# Designing a nanobody against a bacterial DUF4160 protein

The starting design is a 126-residue nanobody that rests two of its loops, CDR2 and CDR3, against a bacterial DUF4160 domain-containing protein.

Target sequence: MPVLCRFYGIVIRMYFQQAEHNPSHIHALYDEEMAAINIRTGEIIEGHLPPKALAMVREWIGIHRNDLLNIWKTQEFRALSPLE

Starting nanobody: QVQLVESGGGLVQPGGSLRLSCAASGSISDISVMGWYRQAPGKQRELVAHIFRFGSTQYADSVKGRFTISRDNAKNTVYLQMNSLKPEDTAVYYCNEGELVFDEEDVVVNTEDGSWGQGTQVTVSS

Backbone model:
């Protein structure tokens, strides 16, 4: 999975879309914990993150929502700016 | 809810600078979004800048490159540094506590349930 961003020990990746119809999502890795998170709702689909890490990831998704949805649709992967 | 008090407004010539402060009565460190809004006479209140809990910022196009929002969580204060001021920047400036909300069609900052300050007047005039 391409890495879209790294910040505060969090790694954000997006799945290469081979199965169409999956909800748009990203994967976030923090301190050996991993979650798939819905881009549109900011909710965990699968896995777990500590509450503060999840809050950071949700803020990041909110800032980049349109770009993430475009990357998901086009599969033209590019890095996005980290949380500052 | 915290109480918010704005200060630092005043009269300034075009091209001048002002620094606004928004002092909160309590901790702002966990507040999802702090923002500056402005309202000119006869116009609706409009966004100037947001600063998010973890440091990201957003600006209205009309102020990008001229204004800088910042927060100091230790002092429970949010700032707006305004440079290269123009007559069009004349307004009452308000500080707001808001929340980032994932709506089905968009991501929005909800300001309706949060605190607002009483405002500080900024006048840019010769």
């Amino acid at each position: 999975m391409p890495v879209l961003c790294r910040f505060y020990g969090i790694v954000i990746r997006m799945y290469f879309q081979q199965a169409e119809h999956n909800p748009s999502h990203i994967h976030a890795l923090y301190d050996e914990e991993m979650a798939a998170i819905n881009i549109r709702t900011g909710e965990i689909i699968e896995g777990h993150l500590p509450p503060k890490a999840l809050a950071m990831v949700r803020e990041w998704i909110g800032i980049h929502r349109n770009d993430l949805l475009n990357i998901w649709k086009t599969q033209e992967f590019r890095a996005l700016s980290p949380l500052e | 809810q915290v109480q918010l008090v704005e200060s630092g407004g005043g009269l300034v010539q075009p091209g001048g600078s002002l620094r606004l402060s928004c002092a909160a009565s309590g901790s702002i460190s966990d507040i999802s979004v702090m923002g500056w809004y402005r309202q000119a006479p006869g116009k609706q209140r409009e966004l100037v800048a947001h600063i998010f809990r973890f440091g990201s910022t957003q600006y209205a196009d009309s102020v990008k490159g001229r204004f800088t929002i910042s927060r100091d969580n230790a002092k429970n204060t949010v700032y707006l540094q305004m440079n290269s001021l123009k007559p069009e920047d004349t307004a009452v400036y308000y500080c707001n506590e808001g929340e980032l909300v994932f709506d089905e069609e968009d991501v929005v900052v909800n300001t309706e349930d949060g605190s607002w300050g009483q405002g500080t007047q900024v006048t840019v005039s010769s």

Residues are numbered sequentially along each chain, with no antibody numbering scheme. All structures here are computed, and every statement about binding comes from a prediction about the interface, not a measurement.

In CDR2, the binder's F54 lies against a helical surface of the target, and both it and R53 make backbone hydrogen bonds with target E59. In CDR3, F102 sits between that surface and the target loop carrying T41 and G42, while E104, E105 and V107 gather around target R65. Each round applies its swaps to the current lead, initially this design.

## Round 1: G55A/S56D/V107F

The binder's G55 grazes target E59 and E84, S56 rests on target I63, and V107 lies against target G62 and R65. The trio is predicted to be severely damaging, and no reliable pose emerges. Aspartate may be repelled by target E59, or phenylalanine may be too large for valine's place.

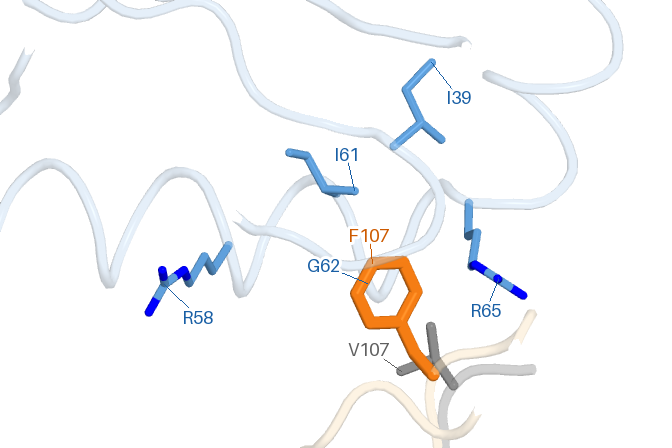
V107F, overlaid on the earlier pose near target G62 and R65, with the old side chain gray, the new one orange and target residues blue. These views use one predicted model apiece and draw its polar contacts as dashes; the text counts only contacts that most of the models share.

## Round 2: G55A/E105S

G55 again becomes alanine, now alongside a swap at E105, which has a backbone hydrogen bond with target R65. This pair underperforms in silico. The bond survives and alanine grazes the same residues as glycine, so the contacts offer no explanation. Losing a negative charge near the arginine, or glycine's flexibility, might matter.

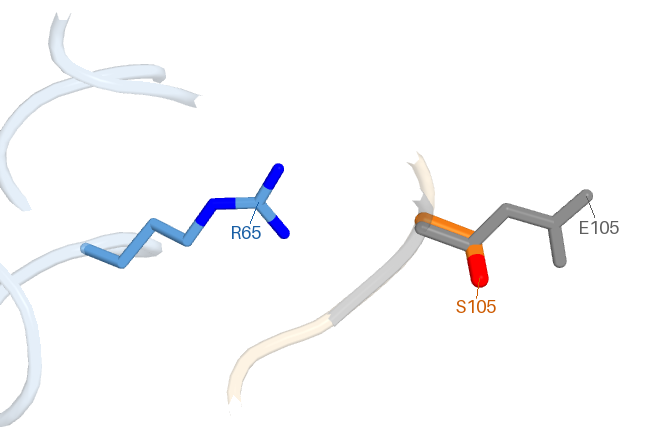
E105S beside target R65.

## Round 3: F52G/D113N

The binder's F52 leans on target E59, while D113 has no lasting contact with the target. Together the swaps are predicted to be damaging.

Glycine hardly reaches target E59, but the binder's G55 and S56 gain hydrogen bonds to it. Meanwhile S56 leaves target I63, F102 leaves target G62, and E104 loses its bond to target R65. The gains in CDR2 may not cover these losses.

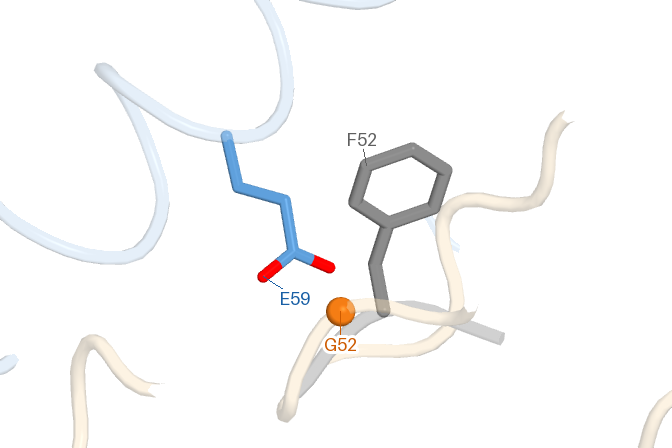
F52G beside target E59.

## Round 4: G55K/F102T/D106Q

The binder's G55 and D106 touch the target only lightly, at E59/E84 and R65 respectively. F102 is well embedded among target T41, G42, R58, I61 and G62. The variant underperforms heavily in silico and finds no convincing pose. Threonine probably cannot fill the ring's space, though the other swaps may contribute.

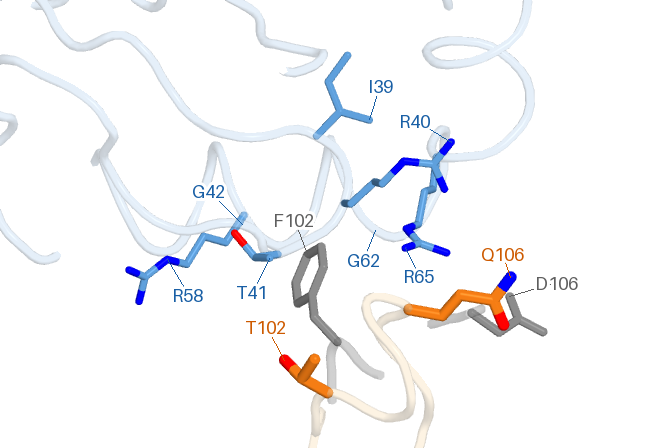
F102T and D106Q, overlaid on the earlier pose near target T41, G42, R58 and R65.

## Round 5: F52L/E105Y

These swaps replace the ring resting on target E59 and a glutamate whose link to target R65 is a backbone bond. They are predicted to be highly damaging, leaving the placement uncertain. A bulky tyrosine may disturb the CDR3 loop, but the leucine's share is unknown.

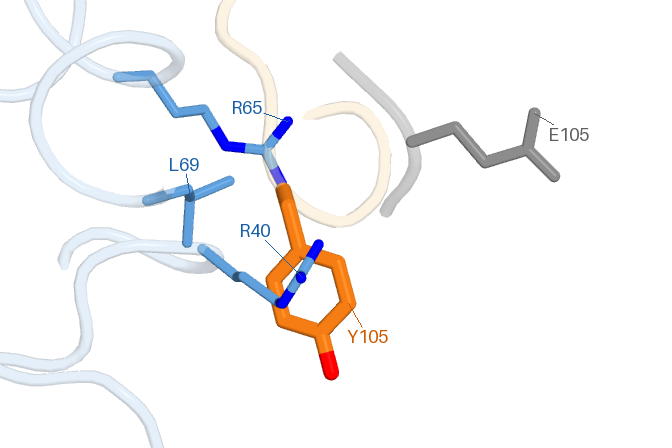
E105Y, overlaid on the earlier pose near target R40, R65 and L69.

## Round 6: S32G/F54D

S32, in CDR1, only brushes target E59. The binder's F54 covers target K52, A55, M56, E59 and L83. In silico, the pair underperforms by a wide margin, with no dependable pose. Aspartate removes a broad nonpolar surface and brings negative charge close to target E59, making it the likelier culprit.

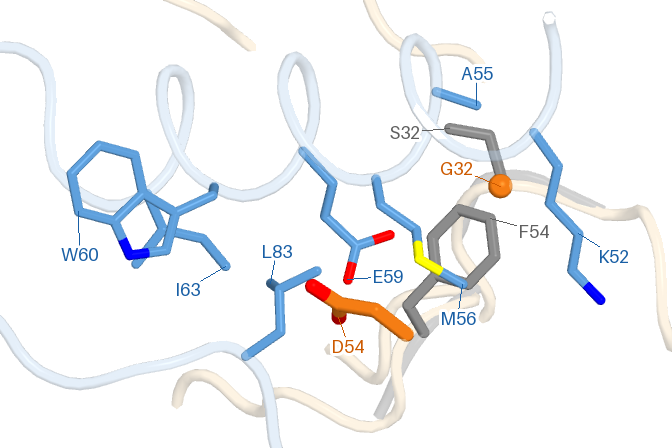
F54D and S32G, overlaid on the earlier pose near target A55, M56 and E59.

## Round 7: F54Y/G55H

Here F54 gains a hydroxyl on the ring that covers the target helix, and G55, at the fringe of target E59, gains a ring of its own. The combination is predicted to be very damaging and yields no trustworthy pose. The hydroxyl may be awkward to bury, or histidine may crowd the turn.

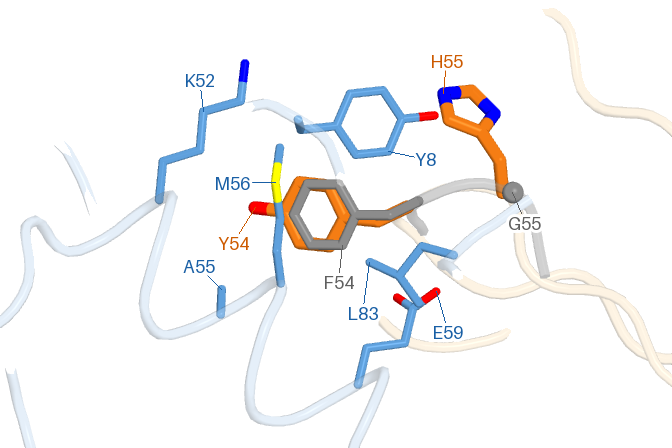
F54Y and G55H near target A55, M56, E59 and L83.

## Round 8: F102Q/E104Y

F102 bridges the target's loop and helix, and E104 makes a backbone hydrogen bond with target R65. Replacing both underperforms badly in silico, and the nanobody has no settled position. Flexible, polar glutamine is plausibly a poor substitute for a flat ring, although tyrosine also removes a charge near target arginines.

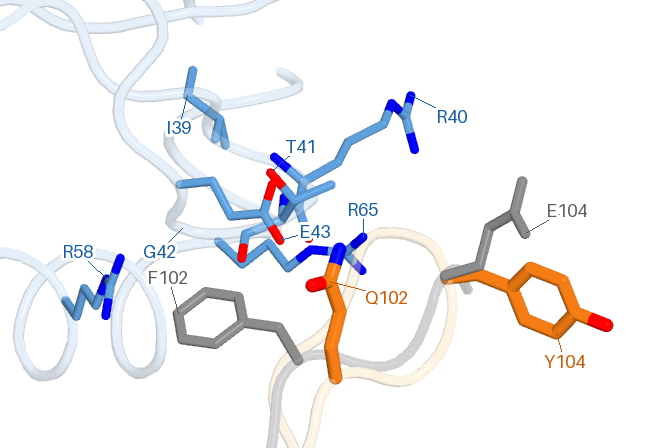
F102Q and E104Y, overlaid on the earlier pose near target R40, T41, R58 and R65.

## Round 9: F54V/S56K/F102L

Both broadly packed phenylalanines become aliphatic, and S56, which lies on target I63, becomes lysine. The result is predicted to be severely damaging, without a credible pose. Hydrophobicity alone may not replace the rings' shape, but the added lysine prevents a clean conclusion.

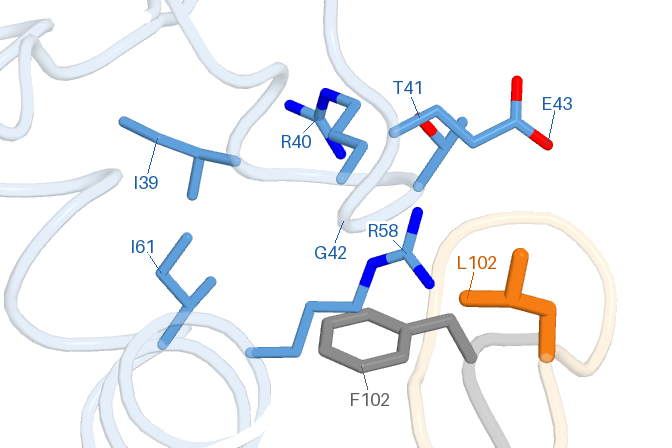
F102L, overlaid on the earlier pose near target T41, G42, R58 and I61.

## Round 10: F52G/D103T/D106A

F52, resting on target E59, again becomes glycine. D103 skims target R40 and R65, and D106 skims target R65. This combination outperforms the starting design in silico and becomes the current lead.

T103 and A106 both form backbone hydrogen bonds with target R65. The binder's S56 now packs against target E59 and hydrogen bonds to it, much as it bonded in round 3. The contacts of S56 with target I63, F102 with target G62 and E105 with target R65 are lost.

Removing two aspartates may let this acidic loop settle around the arginine. Since F52G also appears in a losing variant, its effect cannot be separated from that of its partners.

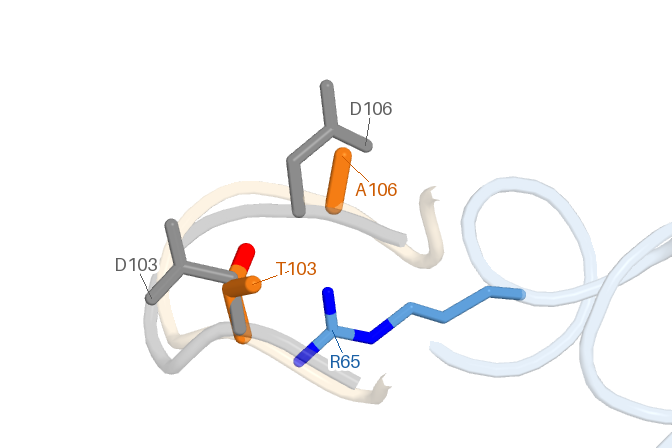
D103T and D106A beside target R65.

## Round 11: D30N/R53Q/F102Y

In the current lead, D30 grazes target K52 and A55, R53 has a backbone bond with target E59, and F102 lies against target T41, G42, R58 and I61. The three swaps are predicted to be strongly damaging, and no clear pose remains. The extra hydroxyl may fit poorly, or losing R53's charge may weaken attraction to target E59.

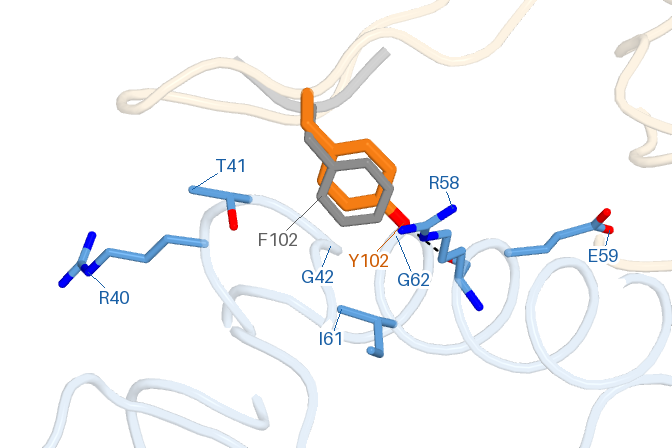
F102Y near target T41, G42, R58 and I61.

## Round 12: F54T/T103Y/E104D

The binder's F54 covers target K52, A55, M56 and E59. T103 bonds to target R65, while E104 now only brushes target R40 and R65. The variant greatly underperforms the current lead in silico and cannot be placed reliably. Threonine likely leaves much of the helical patch uncovered, and tyrosine may distort CDR3.

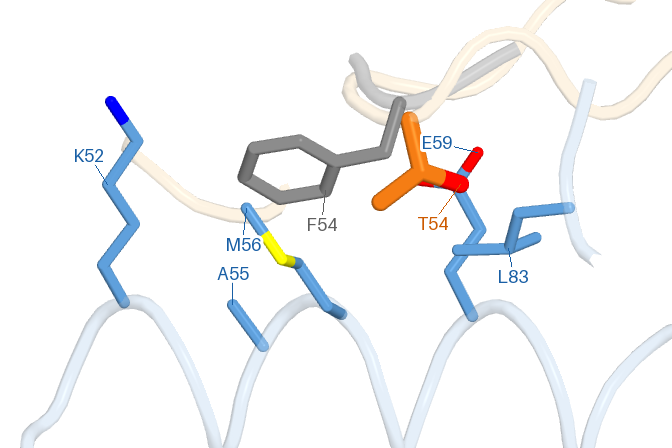
F54T, overlaid on the earlier pose near target A55, M56 and E59.

## Round 13: G52F/A106D/T111P

Two swaps restore starting residues: at G52, which scarcely meets target E59, and at A106, which bonds to target R65. The third puts proline at T111, which has no stable target contact. The set is predicted to be highly damaging, with no convincing pose. The starting design docks with both restored residues, so proline's backbone constraint is a suspect, as is a mismatch with the retained T103.

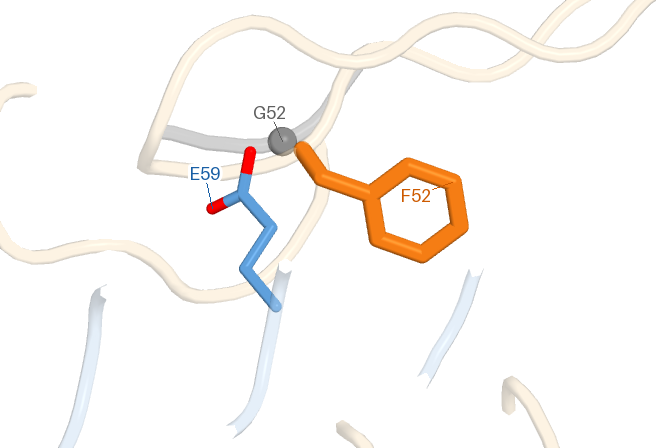
G52F, overlaid on the earlier pose beside target E59.

## Round 14: F54P/F102W

F54 lies on the target helix with a backbone bond to target E59, and F102 sits between target T41 and I61. This pair underperforms sharply in silico, giving no dependable pose. Proline has neither an aromatic face nor a backbone NH, and tryptophan may overfill its site. Either could explain the loss.

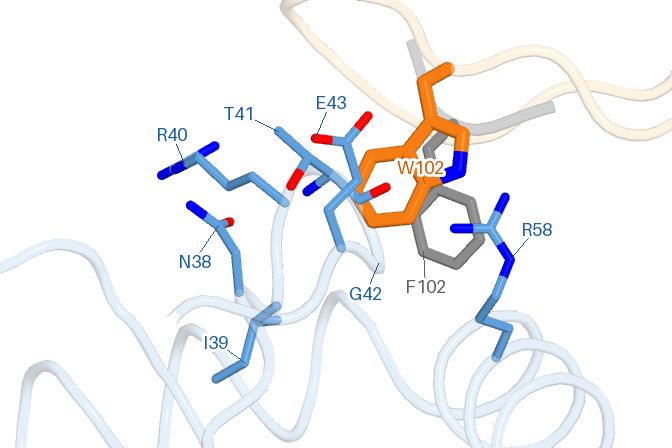
F102W, overlaid on the earlier pose near target T41, G42 and R58.

## Round 15: I31A/S56M

The binder's I31 lightly touches target A55, and S56 packs against target E59 and hydrogen bonds to it. The pair is predicted to be advantageous and becomes the current lead.

A31 makes no lasting contact. The binder's M56 gives up serine's side-chain bond but keeps the backbone one, and packs on both target E59 and I63. Elsewhere, L100 settles against target R58 and E59, and E105 regains its bond to target R65. Methionine's long nonpolar chain plausibly suits the reach to target I63, though I31A may also help the loops settle.

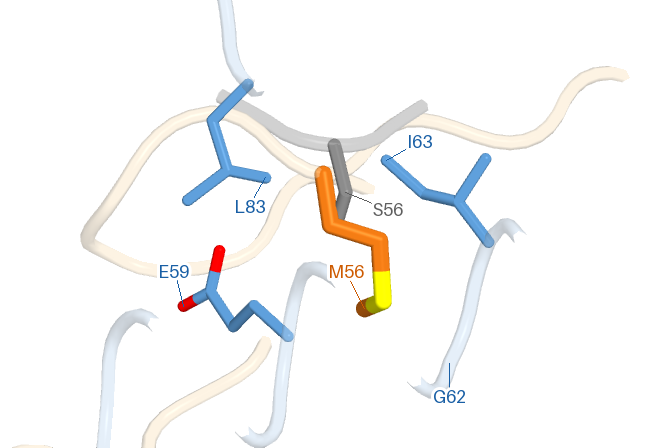
S56M near target E59, G62, I63 and L83.

## Round 16: R53K/D113N

R53 holds a backbone bond with target E59, and D113 remains clear of the target. These conservative swaps underperform in silico, so the current lead stands.

Lysine keeps the bond, but L100 loses its contact with target E59 and E105 its bond to target R65. D113N features in round 3's loss too, hinting at a role in loop shape, but it is never tested alone.

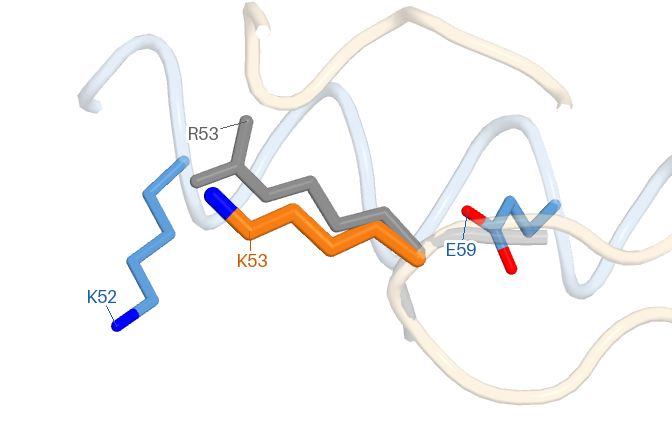
R53K near target K52 and E59.

## The final design

The best design is that of round 15, carrying I31A/F52G/S56M/D103T/D106A. It far outperforms the start in silico, although its predicted interface is only moderately confident.

Final nanobody: QVQLVESGGGLVQPGGSLRLSCAASGSISDASVMGWYRQAPGKQRELVAHIGRFGMTQYADSVKGRFTISRDNAKNTVYLQMNSLKPEDTAVYYCNEGELVFTEEAVVVNTEDGSWGQGTQVTVSS

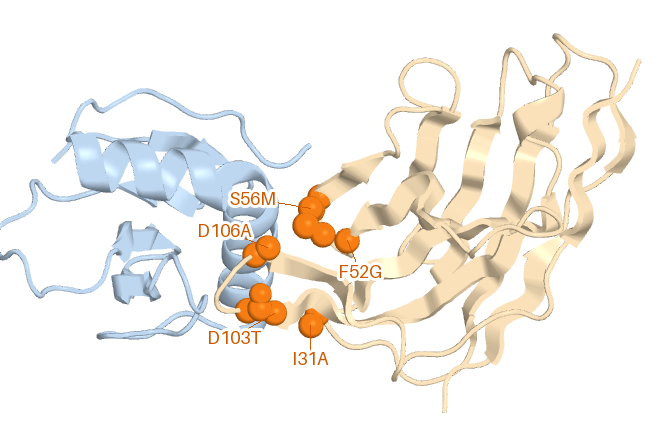
The whole final complex, with the target pale blue, the binder pale orange and side chains that differ from the start as orange spheres.

## What this target wants

The predictions favor phenylalanine at binder positions 54 and 102. In the final model, F54 covers target A55, M56 and E59, while F102 fits among target R40, T41, G42, R58 and I61. Every variant replacing either ring loses its pose, even with another aromatic, though each also carries other swaps.

They also favor backbone hydrogen bonds around two charged target residues. Binder positions 53 to 56 engage target E59, with arginine at 53 and glycine at 55 retained. Positions 103 to 105 engage target R65, with threonine followed by two glutamates. Nonpolar side chains complete the surface: the binder's M56 reaches target I63, L100 lies on target R58 and E59, and V107 on target G62 and R65.

The favored combination also has small residues at binder positions 31, 52 and 106, none tested in isolation. The computed results argue against enlarging G55, placing a charge at 56, or adding aromatic bulk at 103 to 105 or 107. They also counsel care at T111 and D113, which may shape CDR3 without touching the target.